# Substitutions in a minibinder against a DUF1801 domain protein

Target, a DUF1801 domain-containing protein from Aquiluna borgnonia: MLAELRKVILSASSEITEDVKWKMPSKPLGSPTWELEGIICVADYLKNAVRLTFPKGAQVQDPQGLFNSRLDSKVARAINFEEQDQIPAEGLRQLVLEAAAVNQNLKPKK

Starting binder, 79 residues: SLDAVIELLEEVRAEANASNARDLRELIDYLKRQRGTGLSDEQIADLVAVNVANFDDDDGYDDEEFNAIMDGVRARLAQ

Co-folded model of the target and the binder:
Amino acid sequence: MLAELRKVILSASSEITEDVKWKMPSKPLGSPTWELEGIICVADYLKNAVRLTFPKGAQVQDPQGLFNSRLDSKVARAINFEEQDQIPAEGLRQLVLEAAAVNQNLKPKK
Amino acid sequence: SLDAVIELLEEVRAEANASNARDLRELIDYLKRQRGTGLSDEQIADLVAVNVANFDDDDGYDDEEFNAIMDGVRARLAQ
């Protein structure tokens, strides 16, 4: 699941970079993080899912309804992928691009 | 400031259930290690938002509680 998510996310734009952030005792390897002028999304393991959290997700347009968690948050959105779920690759690419656009619009280069 | 956010999270931790208190302790300790590293307000907000959002398997915060925490974080960053 995570390897496939990584592949789809990176395929959305050549400008997207990958990092591992926030190493803590409960997650000593940290969390995979994808960025373009700020964080797009972060992956974490839950008990029964891989979760992508979009820290600015409330500002991200989601016309295909991919977000399925944190739907009443003023800030974030998330997608929980269970092991048997298929990744909607084209929809996820578009969502990733919308999240990147939020970063770019919030911090226009001068 | 980062220290104002840390103070807020200590207050939240004091009222938290055992699972959230443990997760908040870890998050607070991480933030203390970031003092002097130049994190922006946006980086702090994103860091807190993602990590608190991941408390929610069994015992974590619902969206109303999450929103209240993040409202507090934003207020402390604006000071």
């Amino acid at each position: 699941m995570l390897a496939e998510l990584r592949k789809v996310i990176l395929s959305a734009s050549s400008e997207i970079t990958e990092d591992v952030k926030w190493k803590m005792p409960s997650k000593p390897l940290g969390s995979p993080t994808w960025e373009l002028e700020g964080i797009i999304c972060v992956a974490d393991y839950l008990k029964n899912a891989v979760r992508l959290t979009f820290p600015k997700g409330a500002q991200v347009q989601d016309p295909q309804g991919l977000f399925n968690s944190r739907l009443d948050s003023k800030v974030a959105r998330a997608i929980n992928f269970e092991e048997q779920d298929q990744i909607p690759a084209e929809g996820l690419r578009q969502l990733v691009l919308e999240a990147a656009a939020v970063n770019q619009n919030l911090k226009p280069k001068k | 400031s980062l220290d104002a956010v840390i103070e807020l999270l200590e207050e939240v931790r004091a009222e938290a259930n055992a699972s959230n208190a443990r997760d908040l302790r870890e998050l607070i300790d991480y933030l203390k290690r970031q003092r002097g590293t130049g994190l922006s307000d946006e980086q702090i907000a994103d860091l807190v938002a993602v990590n608190v959002a991941n408390f929610d398997d069994d015992d974590g915060y619902d969206d109303e509680e999450f929103n209240a925490i993040m409202d507090g974080v934003r207020a402390r960053l604006a000071q």

## The site

The target offers a nonpolar surface formed by W22, M24, P25, V42 and P55, bordered by polar residues such as S26, K27, D44, R51 and K56, and by the loop from S69 to A76. The binder meets it with helices 2, 3 and 4 and the acidic loop between the last two.

All structures and outcomes here come from prediction, and none from experiment. Each step makes substitutions in the incumbent, the best design so far, and is compared with it.

## Helices 2 and 3 and the acidic loop

Step 1, D46I+D58E, leaves predicted affinity about where it was. On binder helix 3, D46 rests against target P55 and forms a salt bridge with target K56. Isoleucine keeps the proline contact but cannot pair with the lysine, so that bridge appears dispensable here. Binder position 58 makes no lasting contact in either form. The starting design remains the incumbent.

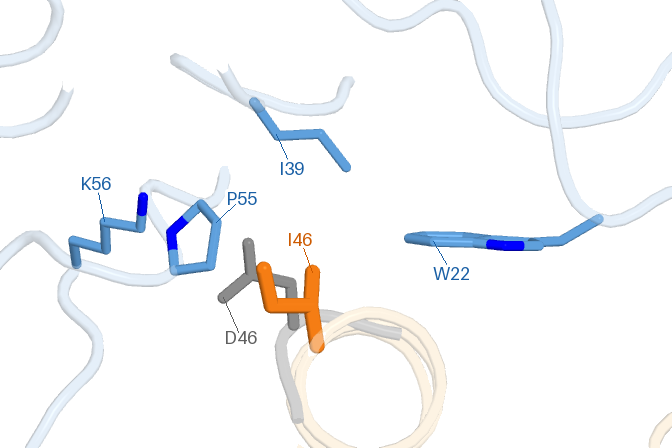
D46I beside target W22, I39, P55 and K56, with the old side chain in gray, the new one in orange and target residues in blue. Dashes in these pictures mark polar contacts in a single prediction; the discussion ignores those that don't recur across predictions.

In step 2, L47M+D57L, computed binding is essentially unchanged, and neither substitution is kept. Methionine, flexible and similar in size to leucine, lies against target W22 as binder L47 did. In the binder loop, D57 only grazes target L46, and its replacement only grazes target R51.

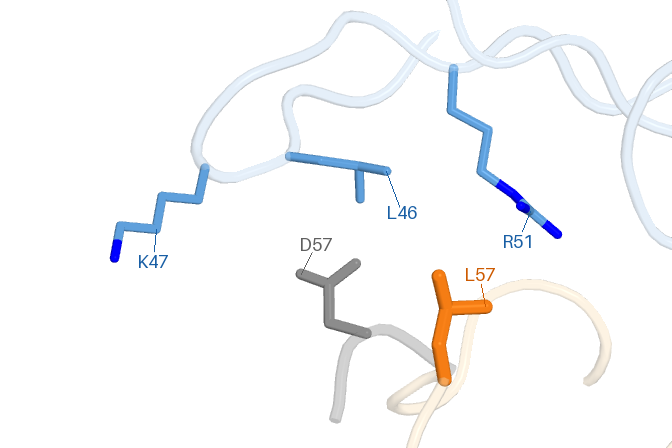
D57L with target L46, K47 and R51.

Step 3, E26Y+D46M, is expected to reduce affinity sharply and is discarded. Binder E26, on helix 2, lies along target M24, P25 and S26 and hydrogen-bonds to both the side chain and backbone of S26. The variant cannot be placed reliably, so its contacts are unknown. Since step 1 tolerates losing the charge at binder position 46, suspicion falls on the bulky tyrosine, although the methionine is not cleared.

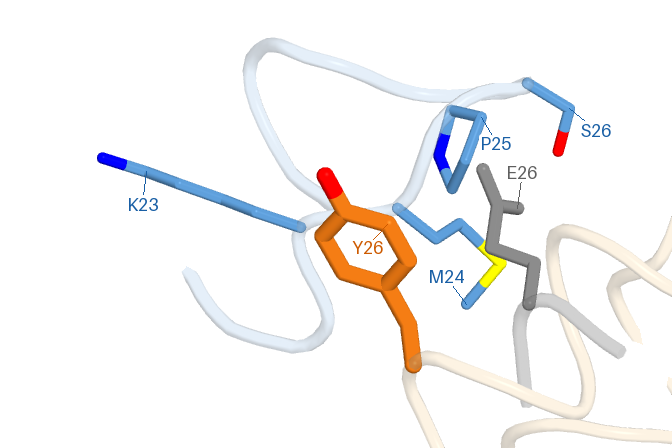
E26Y with target K23, M24, P25 and S26.

With V50A+D56A in step 4, predicted affinity falls, and the incumbent stays. Binder V50, in the middle of helix 3, sits among target W22, V42, T53 and P55, whereas alanine reaches only V42. An underfilled hollow is a plausible cause, but the binder loop also loses the contact between D56 and target R70, and the effects are not separated.

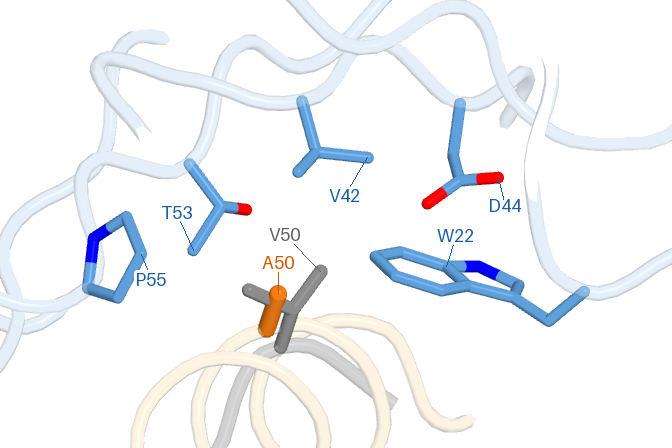
V50A with target W22, V42, D44, T53 and P55.

Step 5, D57E+Y61F, is neither favored nor disfavored by the calculation and is not adopted. The longer glutamate settles against target L46. Binder position 61 hydrogen-bonds to target R70 through its own backbone, so the bond survives removal of the tyrosine hydroxyl.

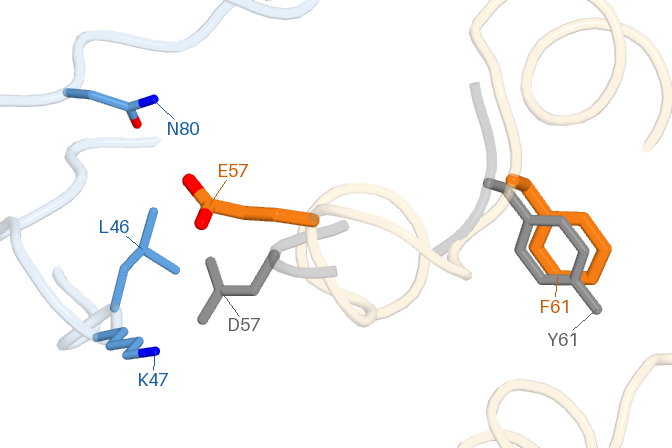
D57E and Y61F with target L46, K47 and N80.

Step 6, V50L+R74K, is expected to give a much weaker binder and is dropped. No dependable arrangement of the complex emerges. Binder R74, on helix 4, has no persistent target contact, which makes the leucine the likelier cause. Together with step 4, this suggests that the hollow by target W22 and V42 suits valine, with little room for an extra carbon.

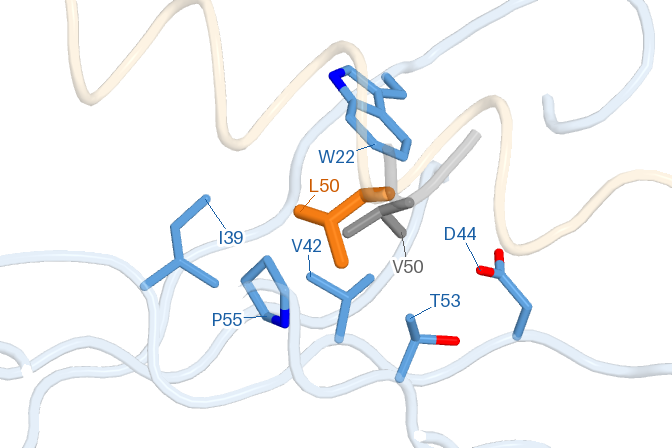
V50L with target W22, I39, V42, D44, T53 and P55.

For L27F+D56Y in step 7, the calculation shows no clear change. Binder L27, on helix 2, just brushes target M24, while phenylalanine leans on target W22. In the binder loop, tyrosine retains only a faint version of the contact between D56 and target R70. Gains and losses may cancel, and the starting design stays in place.

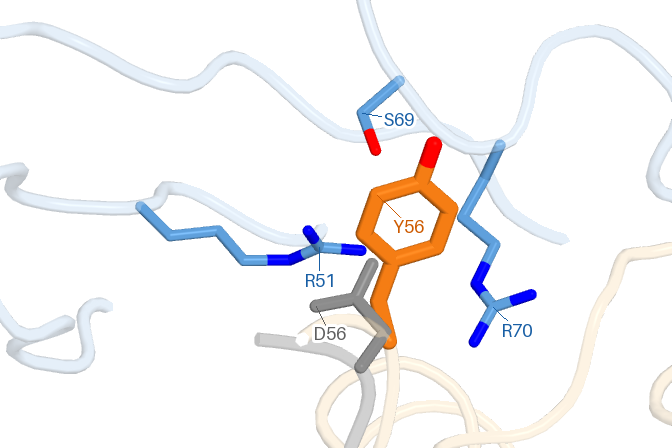
D56Y with target R51, S69 and R70.

## Around target W22 and M24

Step 8, L47F, is expected to enhance affinity. Leucine at this helix 3 position touches only target W22, but phenylalanine spans W22 and M24, and binder L27 now settles against M24 too. An aromatic ring suits both an indole and a methionine sulfur, and it probably covers this surface more fully than leucine or the methionine of step 2. The salt bridge from binder E42 to target K107 is lost without preventing the gain. The L47F design becomes the incumbent.

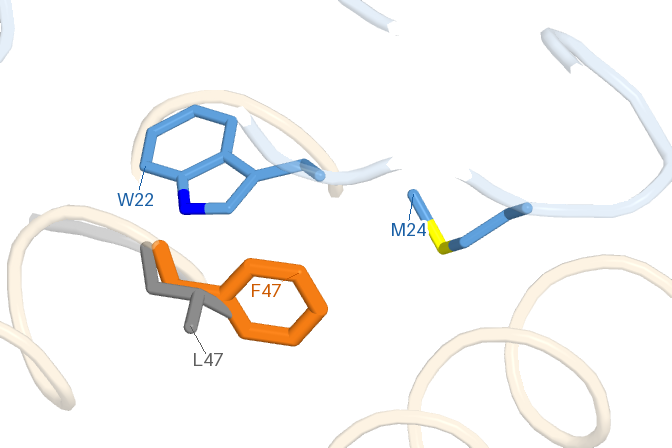
L47F with target W22 and M24.

In step 9, L27F, computed binding goes down, so leucine is retained. Binder L27 now lies against target M24, but the new ring only skims W22 and M24. Binder F47 also leaves M24 and picks up target I39, while binder V50 loses target T53. The same substitution passed without penalty in step 7, alongside D56Y and with leucine at 47, which suggests that phenylalanines at 27 and 47 crowd each other.

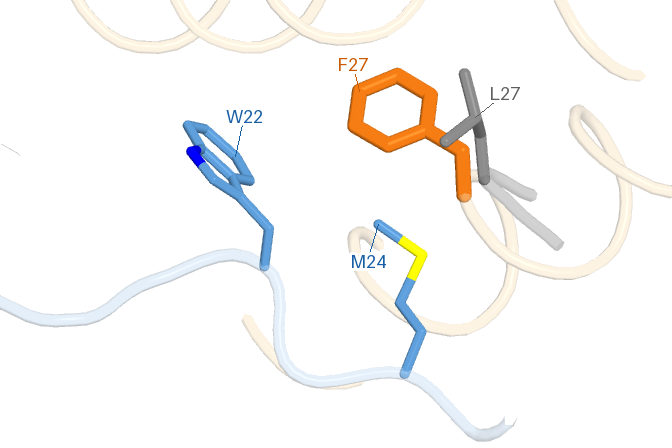
L27F with target W22 and M24.

Predicted affinity falls steeply in step 10, E26A+R33K, and the pair is rejected. Alanine keeps only the contact with target P25, giving up the hydrogen bonds to target S26. Binder R33 was marginally in touch with target K23 and M24, and lysine makes no stable contact. Binder L27, Y30 and F47 all come away from M24. E26 therefore seems to hold helix 2 in register, though R33K may contribute.

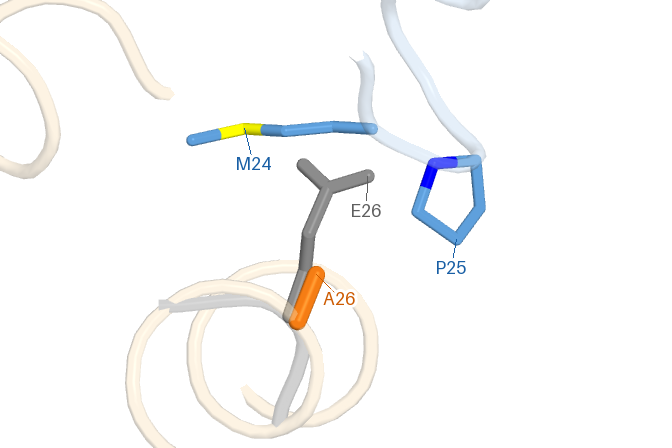
E26A with target M24 and P25, the old binder laid onto the new pose.

Step 11, D57P, makes no appreciable difference to computed binding and is not carried forward. In this incumbent, binder D57 forms a salt bridge with target R51, which proline removes without offering another contact. Alongside steps 2 and 5, this marks the loop position as permissive.

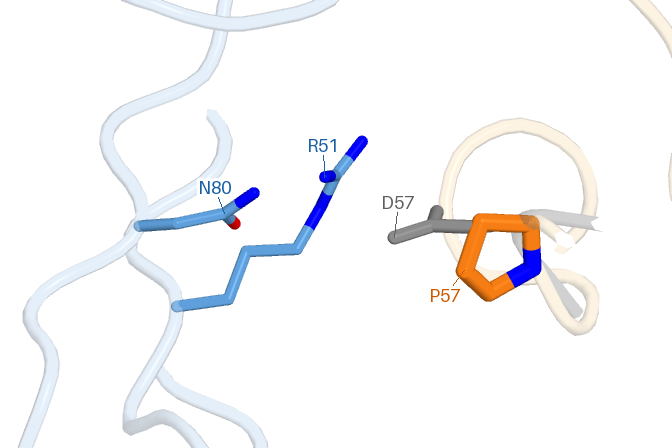
D57P with target R51 and N80.

Step 12, N51Q, is disfavored by the calculation. Binder N51, on helix 3, hydrogen-bonds to target K27. Glutamine keeps that bond and also reaches target W22 and M24, but binder L27 loses its contact with M24. The longer amide may intrude on a patch better served by nonpolar side chains. Asparagine stays.

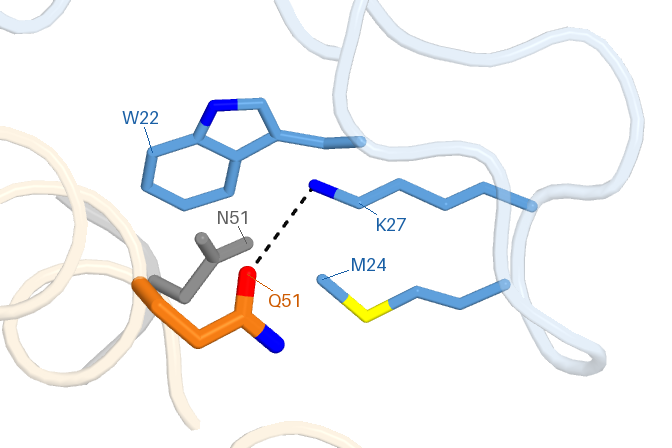
N51Q with target W22, M24 and K27.

Step 13, E11R+N51Q, is expected to reduce affinity, and the L47F design remains the incumbent. Binder position 11, on helix 1, does not engage the target with either charge. Q51 again bonds to target K27, this time without settling on W22 or M24, and binder L27 again leaves M24. That shared loss may explain both glutamine results.

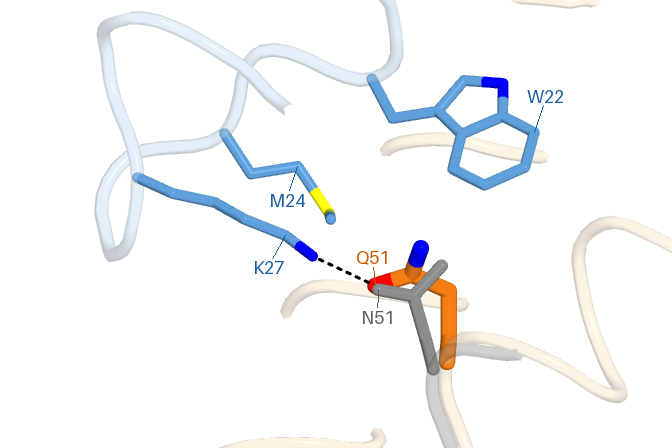
N51Q, here accompanied by E11R, with target W22, M24 and K27.

## The target loops at S26 and R70 and the surface between

With E26L+D62W in step 14, computed binding drops heavily, and the variant is set aside. The model finds no trustworthy placement for it. Leucine cannot supply the hydrogen bonds that binder E26 makes to target S26, a deficit it shares with the alanine of step 10. Binder D62 has only a glancing contact with target R70, but a bulky tryptophan in that loop could also be disruptive.

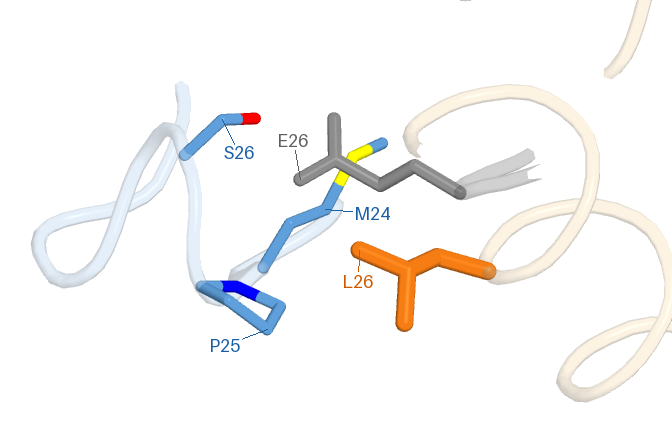
E26L with target M24, P25 and S26.

Step 15, D46F+D63E, is strongly disfavored by the calculation and is not kept. Binder D63, on helix 4, forms a salt bridge with target R70 and hydrogen-bonds to the backbone of target D72 and S73, despite the nearby negative charge of D72. A longer acid might miss that geometry, or phenylalanine might fit poorly by target P55 and K56. The variant's position is too uncertain to distinguish these explanations.

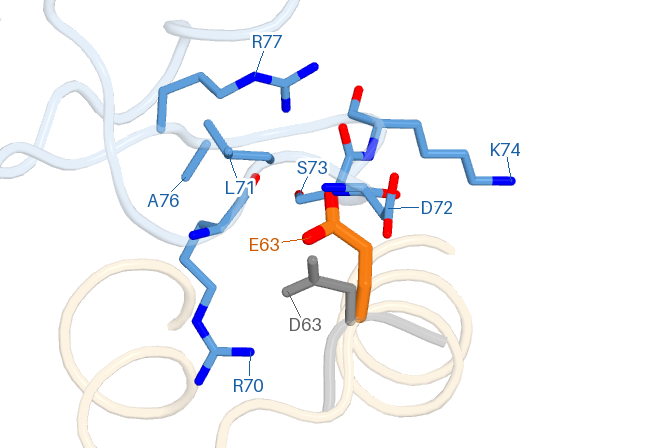
D63E with target R70, L71, D72, S73, K74, A76 and R77, the variant laid onto the earlier design's pose.

Step 16, L27I+F47Y, is expected to yield a weaker binder, leaving the incumbent unchanged. Tyrosine still covers target W22 and M24, but the β-branched isoleucine loses the contact that binder L27 has with M24. That loss, or a hydroxyl placed in nonpolar surroundings, could be responsible. The salt bridge from binder E42 to target K107 returns without rescuing the design.

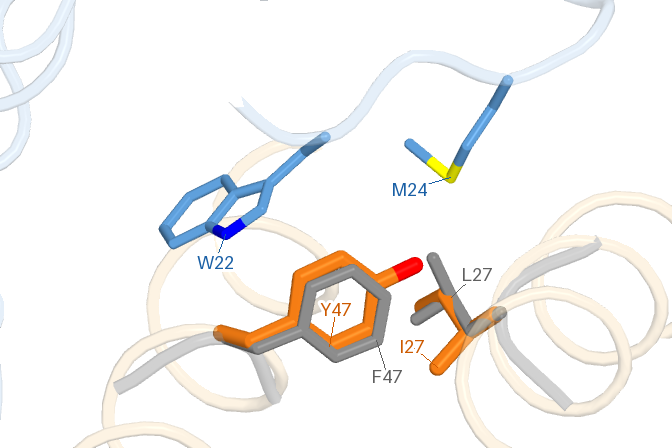
F47Y and L27I with target W22 and M24.

In step 17, N54Q+F66Y, predicted affinity rises. Binder N54, on helix 3, hydrogen-bonds to target D44, R51 and T53. Glutamine keeps the bonds to D44 and T53, lies against D44 and R51, bonds to R51 through its own backbone and reaches target K27, which binder N51 releases. A longer amide seems well matched to this polar patch. On helix 4, tyrosine keeps the contacts of F66 with target S73 and A76 but loses V75. Neither substitution is tested alone, and both enter the new incumbent.

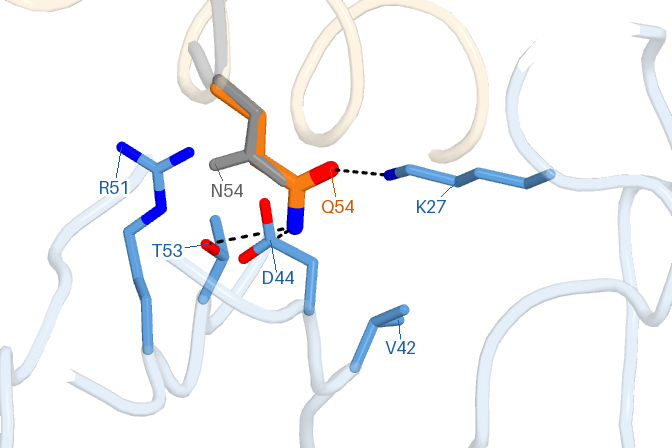
N54Q with target K27, V42, D44, R51 and T53.

Step 18, D23E+F55M, is favored by the calculation, and both substitutions are carried forward. Binder position 23 has no sustained target contact before or after. In the binder loop, F55 is scarcely in contact with target R51, whereas M55 hydrogen-bonds to target R70 through its backbone. Binder D62 gains a similar bond, binder D56 takes over the R51 salt bridge from D57, and binder A49 meets target P55. The loop may have settled differently, but no new contact of either substituted side chain explains the gain.

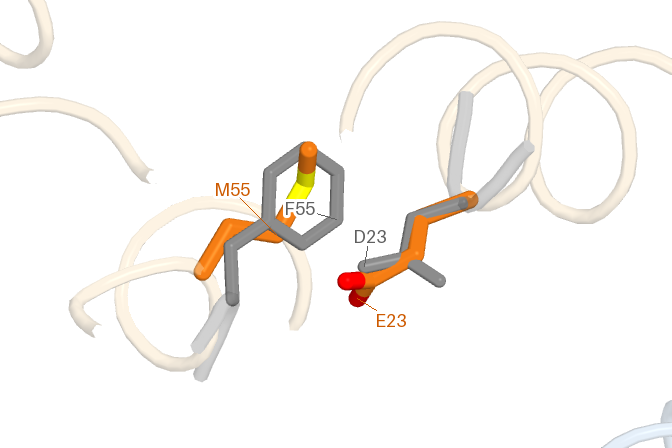
F55M and D23E, with no target residue close enough to be drawn.

## The resulting complex

The best design overall is that of step 18, carrying D23E+L47F+N54Q+F55M+F66Y. It is expected to bind far more strongly than the starting design, and its interface is modelled with confidence. In this model, binder Y66 lies against target R70, S73, V75 and A76 and hydrogen-bonds to the backbone of A76.

Final binder: SLDAVIELLEEVRAEANASNARELRELIDYLKRQRGTGLSDEQIADFVAVNVAQMDDDDGYDDEEYNAIMDGVRARLAQ

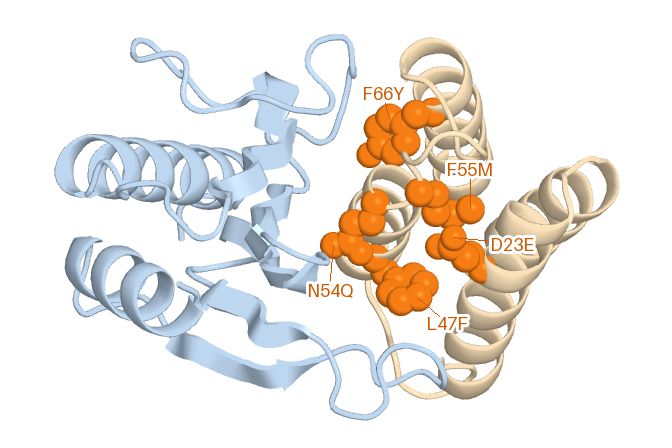
The whole final complex, with the target in pale blue, the binder in pale orange and side chains that differ from the start as orange spheres.

## What the target asks of a binder

The predictions favor closely fitted nonpolar cover over target W22 and M24: phenylalanine at binder position 47, the only gain traced to a single substitution, with L27 and Y30 alongside. At binder position 50 they favor valine for the hollow among target W22, V42, T53 and P55.

Around this core they favor polar side chains of particular lengths. These are binder E26 for target S26, the short N51, and Q54 for target K27, D44 and R51, although Q54 is supported only jointly with Y66. Binder D63 and N67 hold the backbone of the target loop around D72, and binder loop backbone bonds secure target R70. M55 and E23 are likewise supported only as a pair. Binder position 57 tolerates varied chemistry, and the salt bridge to target K107 does not track the outcomes.

The calculations argue against phenylalanine at binder position 27 beside F47, glutamine at 51, and changes that pull L27 away from target M24. On evidence from paired substitutions, they also discourage replacing E26, resizing V50, and combining a bulky residue at 46 with a longer acid at 63.